The target was a cupin type-2 domain-containing protein, or possibly one domain of it, and the binder was a 118-residue nanobody.

Target sequence: MIEKINISEVKPKESSCGLLKELYNSENLSISHIVVLKEGEKHMHKKMEEVYYVENGEGGVVIGNKTLYIKKGDIIPIPKNTWHYLKKTGKESLEVLVITHPRYDPDDLIFENSKRKNY

Starting nanobody sequence: QVQLVESGGGLVQPGGSLRLSCVASGFTSSNYVTNWFRQAPGKEREFVAGVFAESGSTYYADSVKGRFTVSRDDAKNTVYLQMNSLKPEDTGVYYCKRFDFDTDEELWGQGTQVTVSS

Here is the predicted structure of the unmutated complex.
Amino acid sequence: MIEKINISEVKPKESSCGLLKELYNSENLSISHIVVLKEGEKHMHKKMEEVYYVENGEGGVVIGNKTLYIKKGDIIPIPKNTWHYLKKTGKESLEVLVITHPRYDPDDLIFENSKRKNY
Amino acid sequence: QVQLVESGGGLVQPGGSLRLSCVASGFTSSNYVTNWFRQAPGKEREFVAGVFAESGSTYYADSVKGRFTVSRDDAKNTVYLQMNSLKPEDTGVYYCKRFDFDTDEELWGQGTQVTVSS
């Protein structure tokens, strides 16, 4: 049984992209709220695709070799296997809803420096 | 003390060109973004083009891609917007905005009028 949740009831936690609130999570999809403090870490997903919805503020999203200006109301699909990260470009808080399919899996996050493990 | 001043606007025929300048003074940071916006009468302000100082990367709204070019002269602390193949729908007041990533400060210029009319 799914009940209504208000975002103010969810406690934020630190993440690679900024302050994160997990709003919804099922086997098939996740919805999170991110406050981008300055810029997120460059990363990619092999299994998850993402969609960003800009709830507040403005910024840039770097997707592969392109940078797009983004503002409140914009929807930006992020394909699998594509390097990406967000940048804040204005004084207003950059707030983004992140929808993933399938559900968010932290093990599907690949960072540029994640392969530097000592054996 | 800290300001941005746009210049270079004017009246031009469709298909013409203008170059706008955004001169910054009183800034000490090198980690910033400069964006151009425009606003037509009765419409919301919209993004046109921008440049990130650190990487030099430029980016453009789809409506101006291929016609407008952002460039810089760091010695003059100036960002330019070269506008070619101008259309009536490019008419509006053009603003530059600078956001400093180190100080979290945002500053707008006063705007310069661009009118494309036959």

Residues are numbered sequentially along each chain, rather than by an antibody convention. The site comprised the target's strand residues E58, T67, L68, Y69, K87 and K88, and its loop residues K38, T89, G90 and K91. The nanobody covered Y69 with framework residues F37 and F47, while its CDR loops met the rest. All structures and binding effects were predictions from computer models, not measurements. Each mutant was compared with the parent sequence, meaning the best design up to that point.

The first mutant carried V33A in CDR1, where valine had packed against the target's T89. This swap left predicted affinity about the same, and the parent was retained. Alanine only grazed T89, while the binder's F52 and F99 gained packing and its D104 lost a salt bridge to the target's K88. The valine's contact was apparently dispensable, or offset by these adjustments.

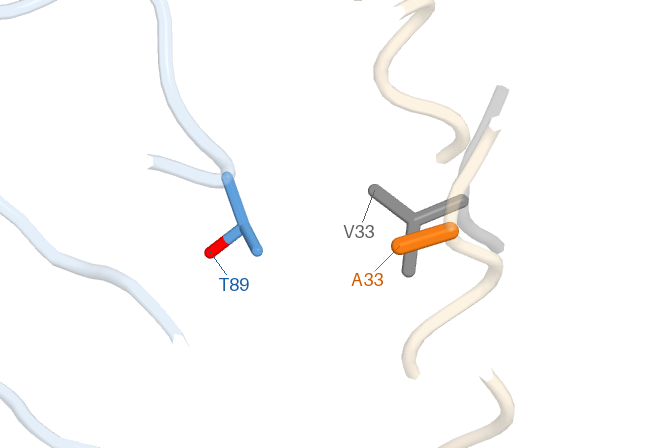
V33A beside the target's T89, with the old side chain gray, the new one orange and target residues blue. Only one of the repeated predictions is pictured each time, with dashes for its possible hydrogen bonds; only those that persist from model to model count as bonds in the text.

The swap E106V replaced a CDR3 glutamate that packed on the target's K91 and hydrogen-bonded to its backbone, but lay near the like-charged E58. It greatly weakened predicted binding, and no reliable pose emerged. Valine cannot make the side-chain hydrogen bond, which probably mattered more than any relief from repulsion.

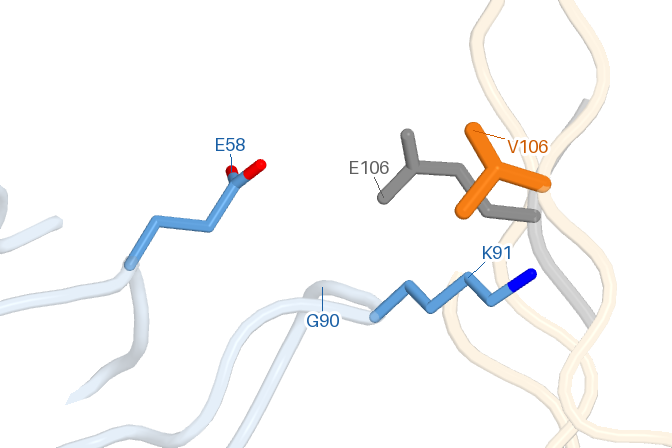
E106V with the target's E58, G90 and K91.

The next mutant combined E106R at that same glutamate with F101Y, where a CDR3 phenylalanine had brushed the target's K38 and K88. With both introduced, computed affinity fell steeply. The complex could not be modelled with confidence. Arginine might have complemented E58, but it could also have repelled K91, and the effects of the two swaps were inseparable.

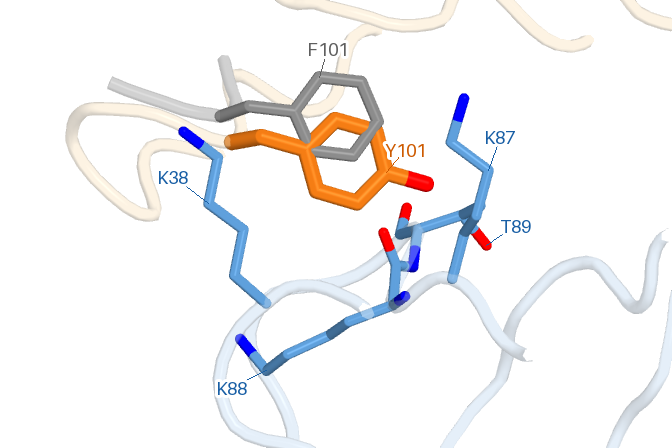
F101Y overlaid on the parent pose, with the target's K38, K87, K88 and T89.

Y59I and F99L exchanged two aromatic residues for aliphatic ones. Y59 in CDR2 had lain against the target's T67, L68 and Y69, and F99 in CDR3 against T89, G90 and K91. The modelled association seemed to deteriorate sharply, leaving no dependable pose. Losing either flat ring could have been responsible.

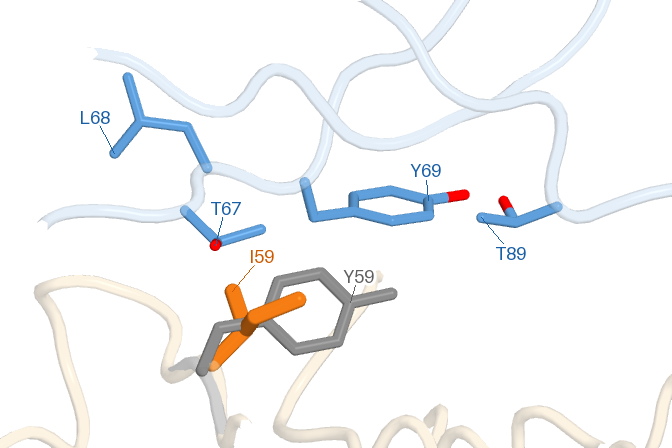
Y59I overlaid on the parent pose, with the target's T67, L68, Y69 and T89.

F99Y added just a hydroxyl to the ring resting on the target's T89 to K91. Its predicted effect was a far lower affinity. No convincing pose was found, suggesting that this loop left little room for extra length or a buried polar group.

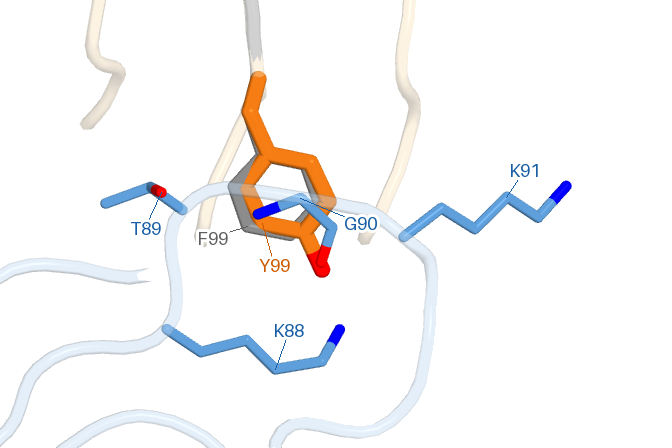
F99Y overlaid on the parent pose, with the target's K88 to K91.

S57D altered a CDR2 serine that had no consistent contact with the target. The swap strengthened predicted binding, and this mutant became the parent sequence. Aspartate made only glancing contact with the target's K87, so the gain may have reflected a general attraction to the lysine-rich site.

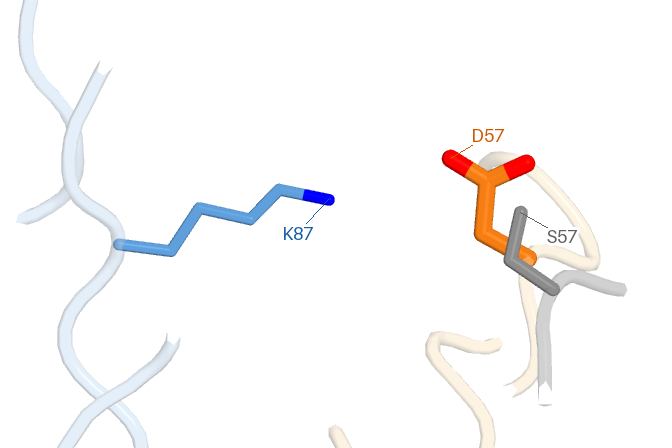
S57D with the target's K87.

Y59V shortened the side chain that spanned the target's T67, L68 and Y69. With valine introduced, expected affinity fell a long way. The new residue still reached T67 and Y69 but lost L68, implying that a small branched side chain covered too little of this strand.

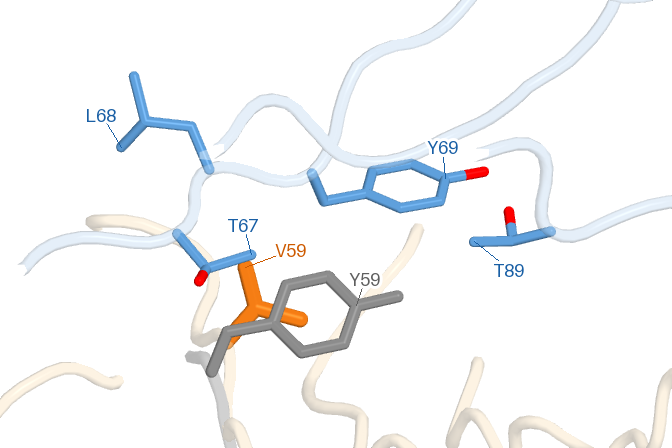
Y59V with the target's T67, L68, Y69 and T89.

F52Y and E54D were made together in CDR2. F52 had packed on the target's K87 and T89, whereas E54 had no steady partner. The predicted association seemed to worsen greatly. Y52 kept that packing and hydrogen-bonded to the backbone of K88, and D54 formed a salt bridge with K38. However, the binder's Y59 shifted from L68 to T89. That displacement may have outweighed the new polar contacts, although neither swap could be singled out.

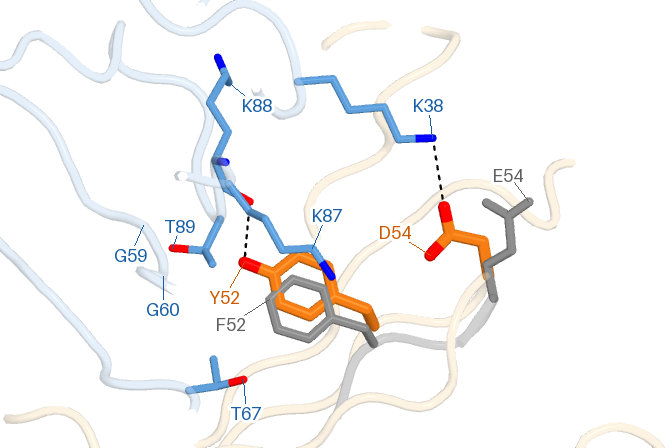
F52Y and E54D with the target's K38, T67, K87, K88 and T89.

F52L replaced the same ring on the target's K87 and T89 with a smaller hydrophobic group. The result was a large drop in computed affinity, with no trustworthy pose. Leucine presumably lacked the broad face that phenylalanine presented to the lysine chain and threonine.

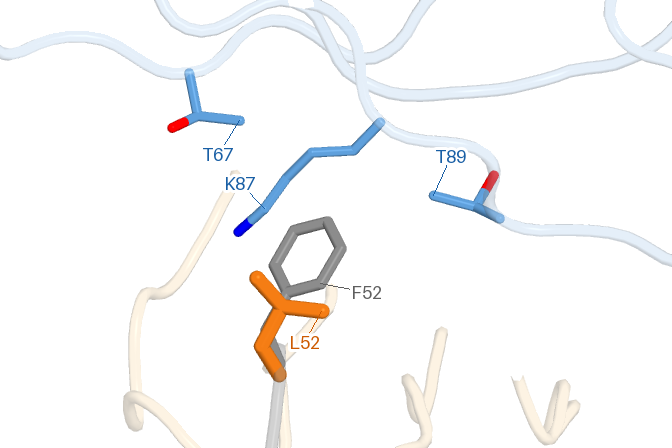
F52L overlaid on the parent pose, with the target's T67, K87 and T89.

F101Y was then paired with E105D in CDR3. In the current parent, F101 packed on the target's K38 and K88, and E105 made no lasting contact. The pair strengthened predicted binding and was carried forward with S57D. Y101 hydrogen-bonded to K38 through its own backbone and also bonded to the backbone of K88, while D105 lightly touched K91. These bonds offered a plausible explanation, but neither swap was tested alone. The result also pointed to E106R as the likelier liability in the earlier F101Y mutant.

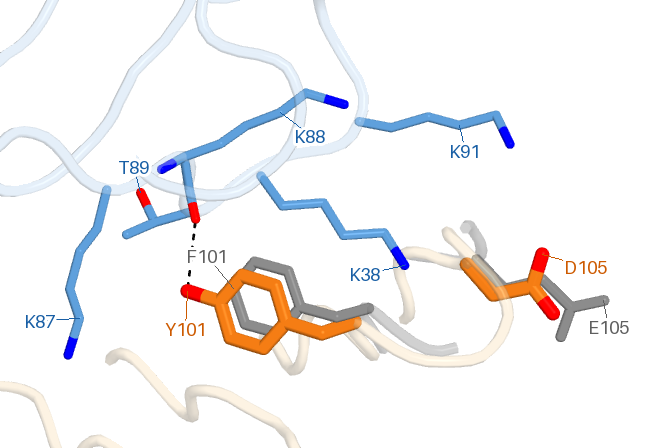
F101Y and E105D with the target's K38, K87, K88, T89 and K91.

D104T and E106A removed two CDR3 carboxylates. D104 had formed a salt bridge with the target's K88 and a backbone hydrogen bond to K91, and E106 had held the backbone of K91. With these swaps, predicted affinity fell heavily. Both new residues scarcely reached K91, and the binder's K97 lost its hydrogen bond to the backbone of T89. A new salt bridge from D105 to K91 apparently could not replace this network.

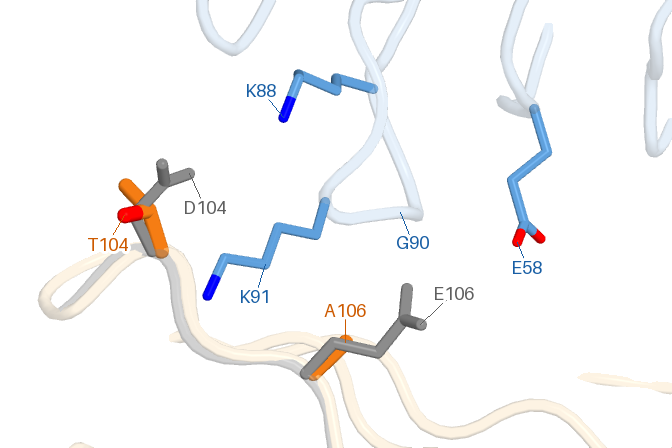
D104T and E106A with the target's E58, K88, G90 and K91.

V33Y and F99Q changed two residues that packed on the target's T89, with F99 also covering G90 and K91. The modelled association seemed to deteriorate severely, and the pose was unresolved. Crowding by tyrosine, loss of the phenyl ring, or both could have explained this.

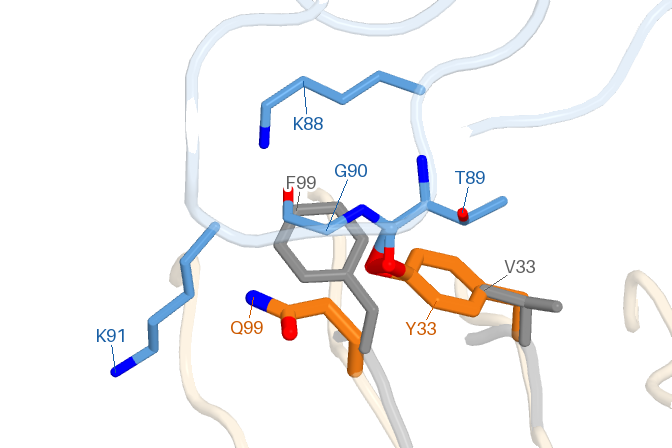
V33Y and F99Q with the target's K88 to K91.

S55T modified a CDR2 serine at the fringe of the target's K87, and F99N accompanied it on the T89 to K91 loop. Their computed effect was a much lower affinity. No credible pose was obtained. The small polar asparagine was the more obvious suspect, although threonine was not tested separately.

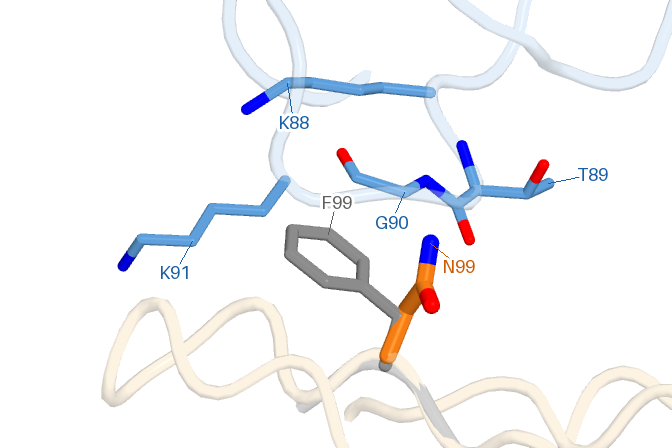
F99N overlaid on the parent pose, with the target's K88 to K91.

K97R and F99P came next. K97 in CDR3 had formed a salt bridge with the target's E58 and a hydrogen bond to the backbone of T89, beside the loop contact of F99. The pair drastically weakened predicted binding and gave no reliable complex. Arginine preserved the charge but changed its geometry, while proline removed the ring and may have distorted CDR3.

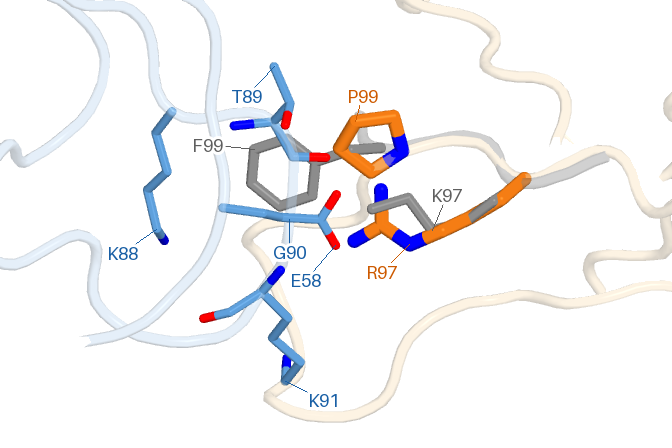
K97R and F99P overlaid on the parent pose, with the target's E58 and K88 to K91.

V33Q and Y101D replaced the valine on the target's T89 and the tyrosine bonded to K38 and K88. With both in place, expected affinity fell substantially. Q33 kept the T89 packing and bonded to the backbone of K88, while the binder's D101 and D102 formed salt bridges with K87 and K38, respectively. Yet the hydrogen bonds of Y101 disappeared, F52 left T89, and D104 lost its backbone bond to K91. Added charge pairing seemingly did not compensate for the disturbed fit.

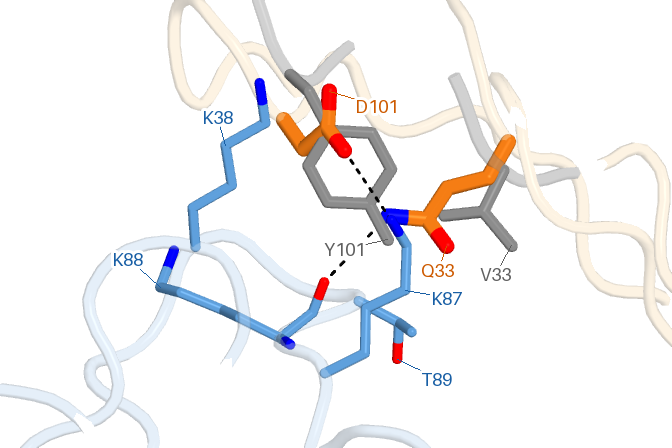
V33Q and Y101D with the target's K38, K87, K88 and T89.

F52T and Y59F altered the CDR2 rings lying on the target's K87 and T89 and on T67 to Y69, respectively. The predicted association seemed to decline steeply. F59 retained its strand contacts and added G60, but T52 lost T89. Elsewhere, the binder's N31 and E54 engaged K38 and its N35 bonded to E58, while F37 left Y69 and Y101 lost its bond to K38. Losing the F52 ring was a plausible cause, though the tyrosine hydroxyl could also have mattered.

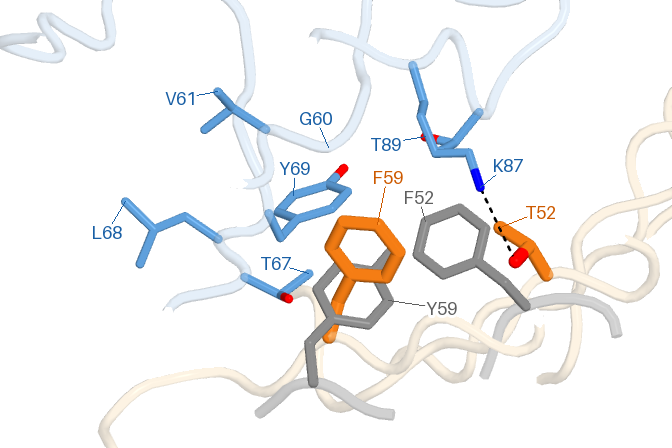
F52T and Y59F with the target's G60, T67 to Y69, K87 and T89.

The best design overall carried S57D, F101Y and E105D. Its predicted binding was far stronger than that of the starting nanobody, and its interface was modelled with confidence.

Final sequence: QVQLVESGGGLVQPGGSLRLSCVASGFTSSNYVTNWFRQAPGKEREFVAGVFAESGDTYYADSVKGRFTVSRDDAKNTVYLQMNSLKPEDTGVYYCKRFDYDTDDELWGQGTQVTVSS

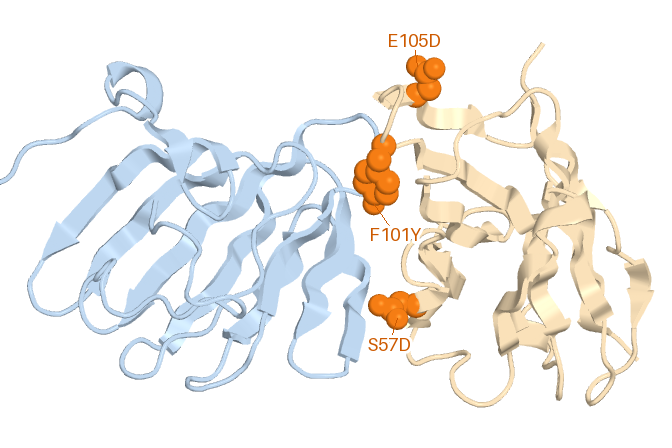
The final complex, with the target pale blue, the binder pale orange and side chains that differ from the start as orange spheres.

For this target, the predictions favored an aromatic core bordered by well-placed polar groups. The binder's F52 lay on K87 and T89, Y59 along T67 to Y69, and F99 on T89 to K91, with the untested F37 and F47 covering Y69. Among the polar residues, K97 paired with the target's E58, D104 with K88, and E106 with the backbone of K91. Gains came at the margins, from aspartate at 57 and from tyrosine at 101 together with aspartate at 105, while position 33 tolerated alanine. The predictions disfavored shrinking the core rings, adding even a hydroxyl to F99, removing the carboxylate of E106, and acquiring new salt bridges at the expense of established packing and backbone hydrogen bonds.